# Mutating a helical minibinder against a Marinicella ECF sigma factor

A phenylalanine, next to a tyrosine and flanked by aliphatic and basic side chains, marks this binding site. The target is an RNA polymerase sigma-70 factor (ECF subfamily) from Marinicella, possibly a single domain of it, and the binder is a 65-residue minibinder. All structures and outcomes here are computed predictions, with no experimental check.

Target sequence: MVMQTEKIYIEYLLIQAQMGESVALQKLMPLIQQKMLSYAKRIMQGSADAEDCVQDAMMVVLKKLAQLKDPKAFHGWMYRVINTRCQDHWRRSHANRHGHRVDDMDPQAAAFQTESGEVREQVMDIKKAMSQLPQIQQSVIYLFYFEGFKVAEVAKILEKPAGTIKSLLFDARAAIKSFLKQE

Starting binder: MSEYFKIIEKEFKKALKAKNEALEELKKGGLSDEEYADIKLDILLAFYPVYDLYQQAKKIEEKQQ

The predicted pose of the binder on its target:
Amino acid sequence: MVMQTEKIYIEYLLIQAQMGESVALQKLMPLIQQKMLSYAKRIMQGSADAEDCVQDAMMVVLKKLAQLKDPKAFHGWMYRVINTRCQDHWRRSHANRHGHRVDDMDPQAAAFQTESGEVREQVMDIKKAMSQLPQIQQSVIYLFYFEGFKVAEVAKILEKPAGTIKSLLFDARAAIKSFLKQE
Amino acid sequence: MSEYFKIIEKEFKKALKAKNEALEELKKGGLSDEEYADIKLDILLAFYPVYDLYQQAKKIEEKQQ
Repeated sequence: MVMQTEKIYIEYLLIQAQMGESVALQKLMPLIQQKMLSYAKRIMQGSADAEDCVQDAMMVVLKKLAQLKDPKAFHGWMYRVINTRCQDHWRRSHANRHGHRVDDMDPQAAAFQTESGEVREQVMDIKKAMSQLPQIQQSVIYLFYFEGFKVAEVAKILEKPAGTIKSLLFDARAAIKSFLKQE
Repeated sequence: MSEYFKIIEKEFKKALKAKNEALEELKKGGLSDEEYADIKLDILLAFYPVYDLYQQAKKIEEKQQ
């Protein structure tokens, strides 16, 4: 329910921005930037790489925002854009670098807390389990559970067969469940 | 704070309460280790996306003051 509320709000802001409402654009930009950043941070294993991916993706989105005819199609398209930029950054990083640092979820940025220590601890358990998944499984879990895309929509975003998405979901759930048992 | 953020925050508080209640019921259960883990995962996967959305909305709200 609440995930659909956010999508409807973004669609509303998109329509208003296409009509020339500058306030709607000002509200829309931080929302889509934050959504792409949340995705990129999970699959790029480092905030610096994630920010570069988001910067690239935002330029693509802004250039084509006025050309989008169907606001409901925006969400899947946006995730395809950010996923493509993350894959491009991944390829460039592996072509040109060595001595890499494997940053986890950017623990220094975890200063966003206003929740109780109990809630924070429970969230950290599942975040740790998810962070141990292969990149593709992290993408599939995020798109399916966090964004509520159907399997067919996830398949289009990630350019994988629907049967492959189902298998990846099953494997990801099994891995997370195994991690939670050991705690 | 914006009307959008108020709606998201209300939904977060509901989800947090529901998660806590479900986890307490799970602890009462006499379930196998496999059943416990499976149900716990479902509870957390229903909650974590709402927590994540709330954190995203909060970052945006703090920047706008």

That phenylalanine is target F146, and its neighbour is Y145. Binder helix 2 runs across this pair, reaching target R173, K177 and K181 at one end and P30, L31 and Q34 at the other. Binder helix 1 mainly meets the target's N-terminal helix. Each variant is built on the best design so far, the incumbent, and every mutation is in the binder.

## 1. Y48M+I60L

Y48M+I60L is predicted to bind about as well as the incumbent, here the starting design. Binder Y48, midway along helix 2, hydrogen-bonds to target R42 and rests against V123, I126, K127, M130 and F146. Methionine keeps most of that packing but loses R42 and M130. Further along, binder L60 only grazes target P30 and L31, where isoleucine sat firmly. A new salt bridge from binder D52 to target K127 may offset these losses. The starting design stays.

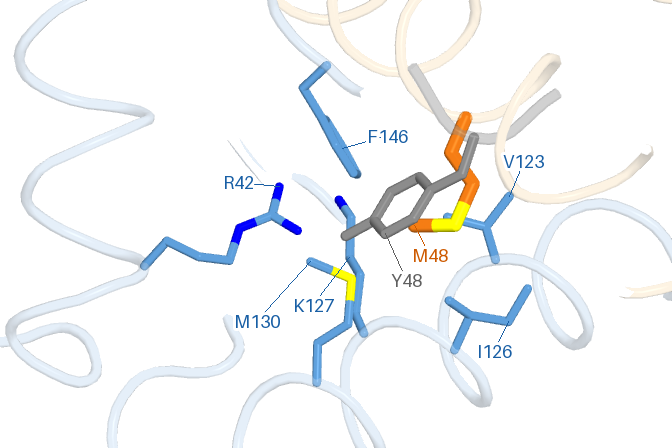
Y48M among target R42, V123, I126, M130 and F146, with the old side chain gray, the new one orange and target residues blue. Each close-up shows one of several predicted models, with close polar atoms joined by dashes; only those that persist from model to model count as bonds in the text.

## 2. D38F+Q56L+K59F

With D38F+Q56L+K59F, the modelled interface is far worse. The model cannot place this binder reliably, so only the old contacts offer clues. Binder D38 forms a salt bridge with target K177, binder Q56 hydrogen-bonds to target S38, and binder K59 lies near the like-charged target K41. Hydrophobic replacements can make neither the bridge nor the hydrogen bond, which plausibly outweighs any relief of repulsion. The variant is dropped.

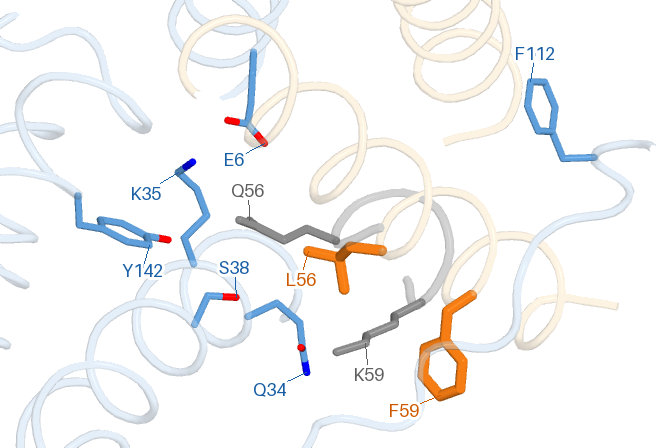
Q56L and K59F shown with target Q34, K35 and S38.

## 3. Y4W+L53Q

Against the target, Y4W+L53Q is computed to perform on par with the incumbent. On helix 1, tryptophan keeps binder Y4's packing against target Y9 and L31 but gives up the hydrogen bond to E6. On helix 2, binder Q53 supplies its own hydrogen bond to target E6, while losing leucine's contact with V2 and M3. The exchanges appear to balance, and neither mutation is kept.

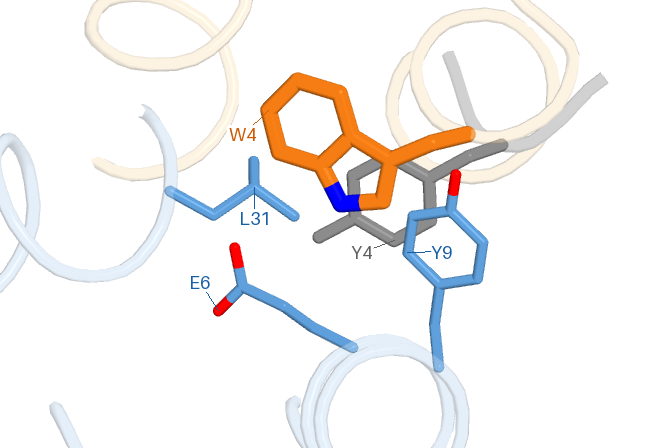
Y4W beside target E6, Y9 and L31.

## 4. E34P+P49I+D52E

E34P+P49I+D52E is expected to bind more weakly than the incumbent. Proline removes binder E34's salt bridge to target K181, and nearby binder A37 and D38 lose packing against target K177. Binder I49 still meets target Y145 and F146 and also reaches M3, while binder E52 preserves the salt bridge to target R42. The cost could come from loosening the start of helix 2 or from wedging a branched side chain against the aromatic pair. The incumbent stands.

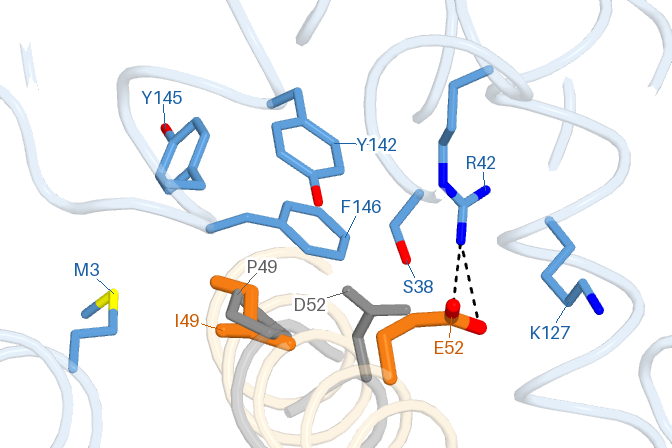
D52E and P49I near target M3, R42, Y145 and F146.

## 5. E34D+P49G

For E34D+P49G, the interface is predicted to bind better. Both positions actually lose contact: binder D34 does not hold the salt bridge to target K181, and binder G49 only brushes target F146. The gains lie elsewhere, as binder D42 hydrogen-bonds to target Y145, binder L45 reaches target I141, and binder I8 meets target E6. Removing a mid-helix proline and its bulk may let helix 2 settle more closely against the target. Both mutations enter the incumbent.

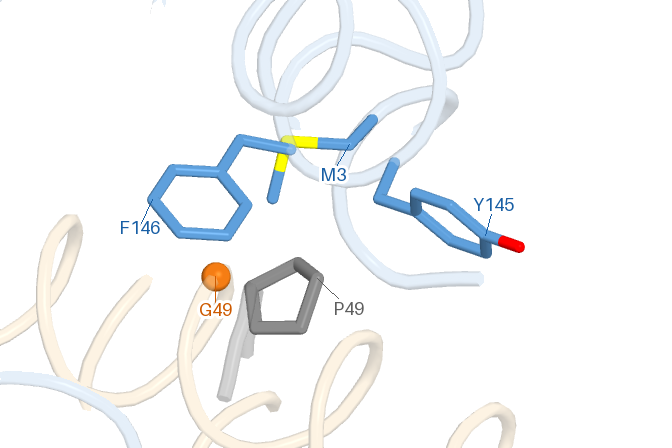
P49G opposite target M3, Y145 and F146.

## 6. I8L+D52N+Q56E

I8L+D52N+Q56E performs much like the incumbent in the model. Binder L8 touches target E6 as isoleucine did. Neutral N52 on the binder keeps a hydrogen bond to target R42 in place of the salt bridge, but loses S38. Binder E56 largely lets go of target Q34 and S38, and binder I60 leaves target P30 and L31. New hydrogen bonds from binder E11 to the backbone of target T5 and E6 may compensate. Nothing is carried forward.

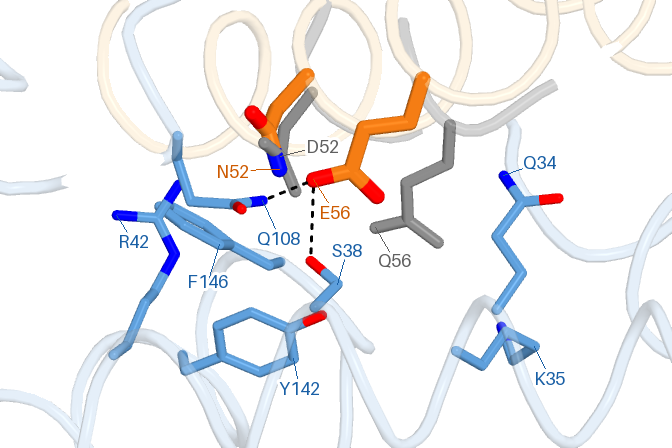
Q56E and D52N with target Q34, S38 and R42.

## 7. E3K+L41Y+L44A

Predicted binding for E3K+L41Y+L44A is far weaker than for the incumbent. Binder position 3 has no stable target contact either way, and binder A44 still touches target I126, though with less hydrophobic surface than leucine offers. The clearest change is at binder L41, which lies against target R173, I176 and K177. Tyrosine leaves R173 and I176 and lies on K177 and L180. Its ring may be too large for the leucine's niche, although L44A could share the blame. The variant is discarded.

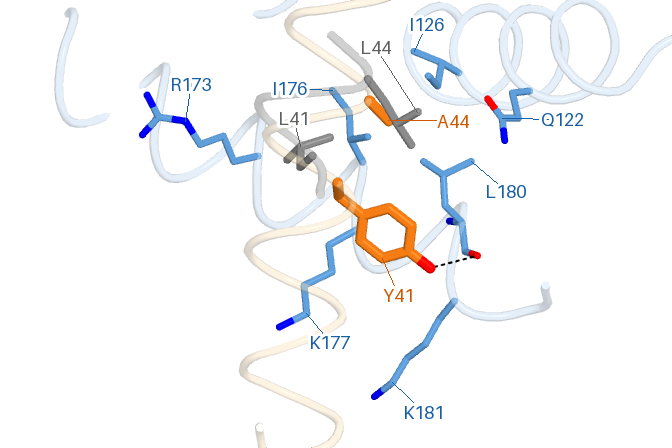
L41Y and L44A with target I126, R173, I176, K177 and L180.

## 8. F12Y+I39Q+Y48E

The interface of F12Y+I39Q+Y48E is computed to bind better. Binder E48 turns the hydrogen bond with target R42 into a salt bridge and still lies against V123, I126 and F146, while giving up K127 and M130. Binder Y12 skims target E115 and V119, and binder Q39 makes no lasting contact. Nearby, binder Y51 gains target E115, and binder D52 hydrogen-bonds to target Y142. Charge pairing is a tempting explanation, but this variant cannot separate the mutations. All three join the incumbent.

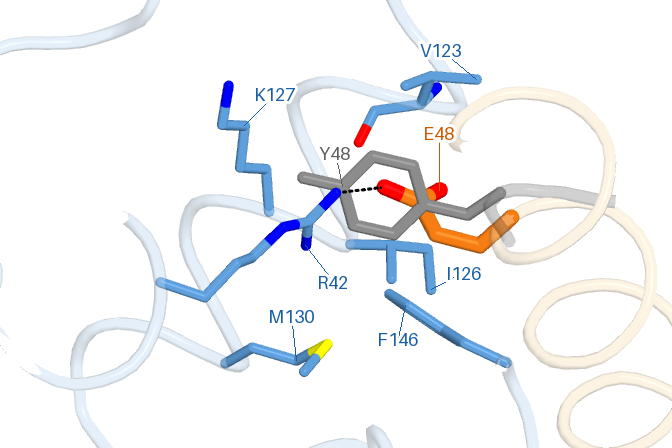
Y48E surrounded by target R42, V123, I126 and F146.

## 9. I7M+A37M+A46Y

I7M+A37M+A46Y outperforms the incumbent in the prediction. On helix 1, binder I7 hardly reaches target T5, whereas methionine lies against both T5 and Y9. On helix 2, binder M37 rests on target K181, where alanine only grazed K177. Binder Y46 adds light contact with target M1, V2 and Y145. Longer side chains seem to fill gaps around the rim, though no single one can take the credit. This variant becomes the incumbent.

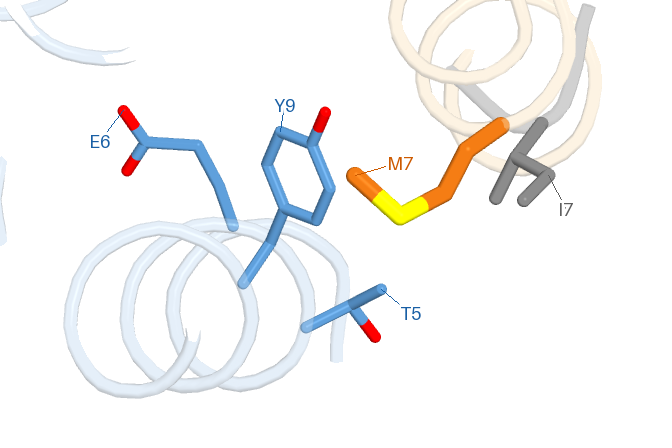
I7M alongside target T5, E6 and Y9.

## 10. D38K+L45S+L53N

D38K+L45S+L53N is predicted to bind far more weakly, and the model finds no dependable placement for it. In the incumbent, binder D38 bridges to target R173 and K177, so a lysine would probably be repelled. Binder L45 sits against target I141, Y145 and I176, a hydrophobic patch that serine would cover poorly. Binder L53 contacts target V2 and E6, but the polar glutamine was tolerated there in variant 3, making the other mutations likelier culprits. None is kept.

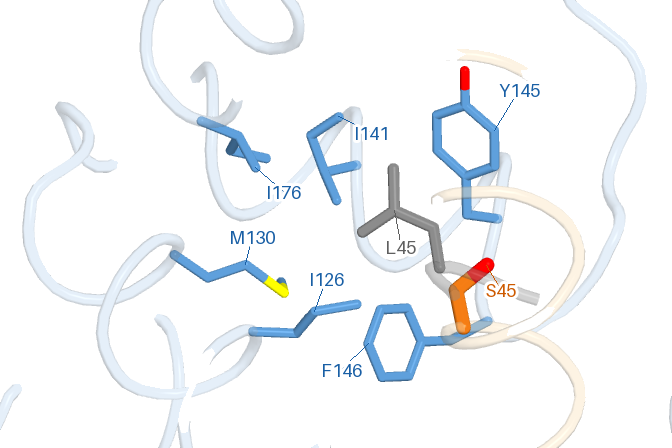
L45S facing target I141, Y145, F146 and I176.

## 11. E48Y+K59V

With E48Y+K59V, the modelled interface binds about the same. Restoring binder Y48 recovers target K127 and M130 and exchanges the R42 salt bridge for a hydrogen bond. Binder V59 keeps contact with target Q34 and removes the like charge near K41, with no evident net benefit. Tyrosine's wider packing and glutamate's charge may be worth about the same, which cautions against crediting Y48E alone for variant 8. The incumbent is unchanged.

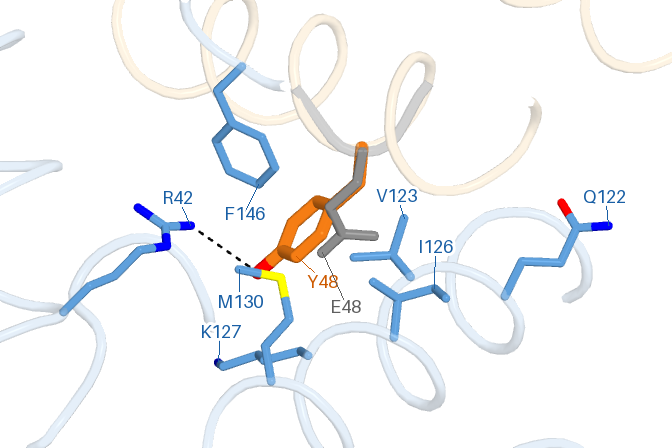
E48Y with target R42, K127, M130 and F146.

## 12. L41Q+E48N+K59H

L41Q+E48N+K59H is computed to perform far worse than the incumbent. No trustworthy bound arrangement emerges, so the explanation rests on what is removed. Binder Q41 puts a polar amide where leucine lay against target I176 and the stems of R173 and K177. Binder N48 has neither glutamate's charge for target R42 nor tyrosine's broad surface. Binder position 59, beside target Q34, has already accepted valine, so histidine there seems a lesser suspect. The variant is dropped.

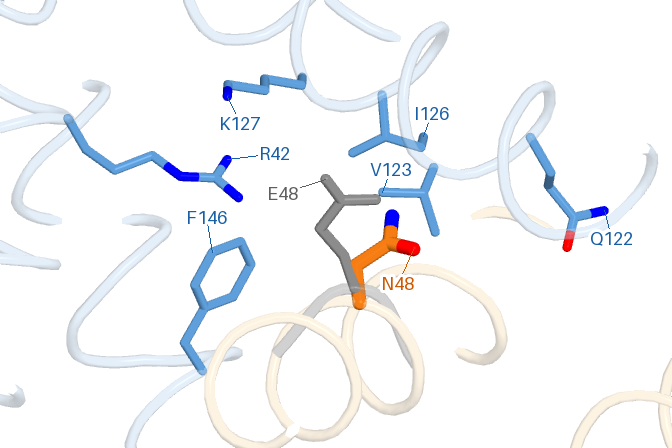
E48N, laid onto the incumbent's pose, near target R42, V123, I126 and F146.

## 13. M1P+E11L+E48Y

M1P+E11L+E48Y and the incumbent are expected to bind about equally. Binder position 1 stays clear of the target. Binder L11 keeps target V2 and adds T5, but binder M7 loses T5. Binder Y48 again spreads over target K127 and M130, this time without a hydrogen bond to R42. This supports the idea that packing can stand in for charge at that position. The mutations are not adopted.

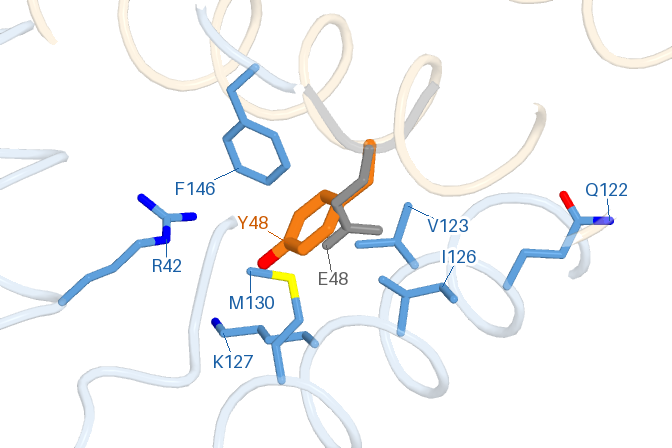
E48Y against target V123, I126, K127, M130 and F146.

## 14. F47V+G49V+K58E

For F47V+G49V+K58E, the predicted interface is far worse. Binder V47 loses phenylalanine's contact with target V119 and only brushes V123. Binder E58 forfeits lysine's salt bridge to target E115. Binder V49 presses against target Y145 and F146, while binder Y4 and M7 lose target Y9. As with isoleucine in variant 4, bulk at binder position 49 may shift the whole binder, but each mutation is a credible cause. The incumbent stays.

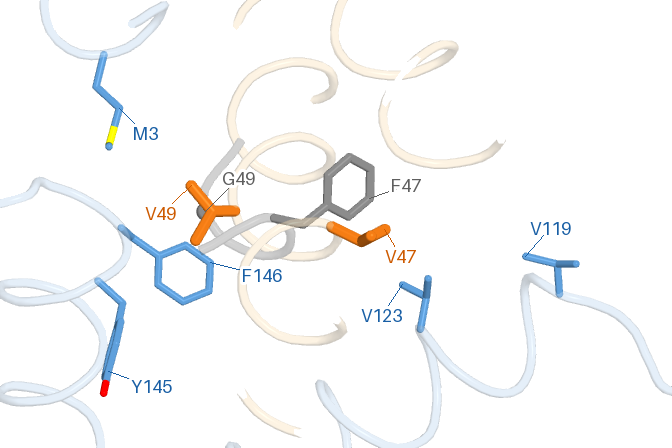
G49V and F47V with target V119, V123, Y145 and F146.

## 15. L16A+D34E

Against the target, L16A+D34E performs on par with the incumbent in the model. Binder A16 gives up only a faint contact with target V119, and binder E34 does not recover its original salt bridge to target K181. Both positions look peripheral, which hints that P49G mattered more than E34D in variant 5. Neither mutation is retained.

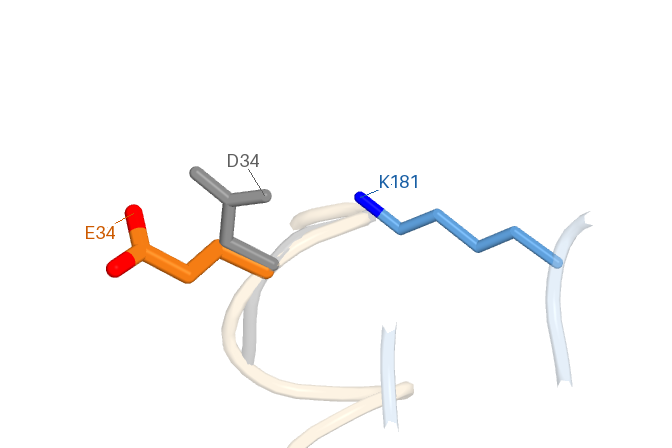
D34E near target K181.

## The best design

The overall best is variant 9, carrying I7M+F12Y+E34D+A37M+I39Q+A46Y+Y48E+P49G. It is predicted to bind far better than the starting design, with a confidently modelled interface.

Final binder: MSEYFKMIEKEYKKALKAKNEALEELKKGGLSDDEYMDQKLDILLYFEGVYDLYQQAKKIEEKQQ

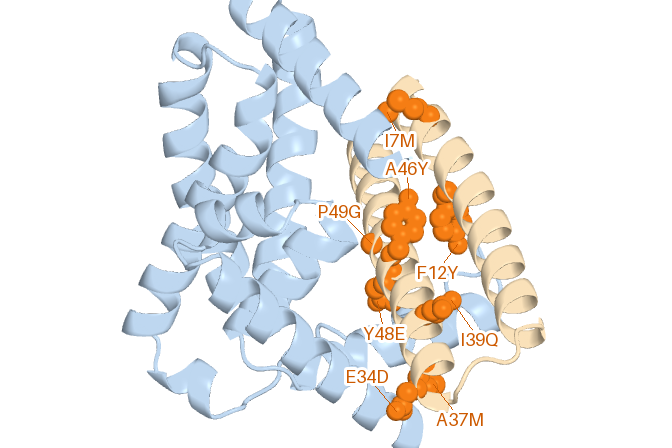
The final complex, with the target pale blue, the binder pale orange and side chains that differ from the start as orange spheres.

## What this target wants

Every variant combines mutations, so preferences at single positions are inferences. The predictions favor a hydrophobic face on binder helix 2: leucines at 41 and 45 against target I176, I141 and Y145, with L44 and F47 covering target I126 and V119. They favor glycine at binder position 49, opposite target F146, and either glutamate or tyrosine at 48.

Around that core, the modelled interface pairs opposite charges: binder D38 and D42 with target R173, D38 also with K177, binder D52 with target R42, and binder K58 with target E115. Methionines at binder positions 7 and 37 appear to suit the rim, while positions 16, 34 and 59 look more forgiving.

The changes to avoid are those found in variants with poorer predicted binding: losing the acid at binder position 38, putting polar residues in place of L41 or L45, shrinking L44 or F47, adding branched bulk at 49, and reversing the charge at 58.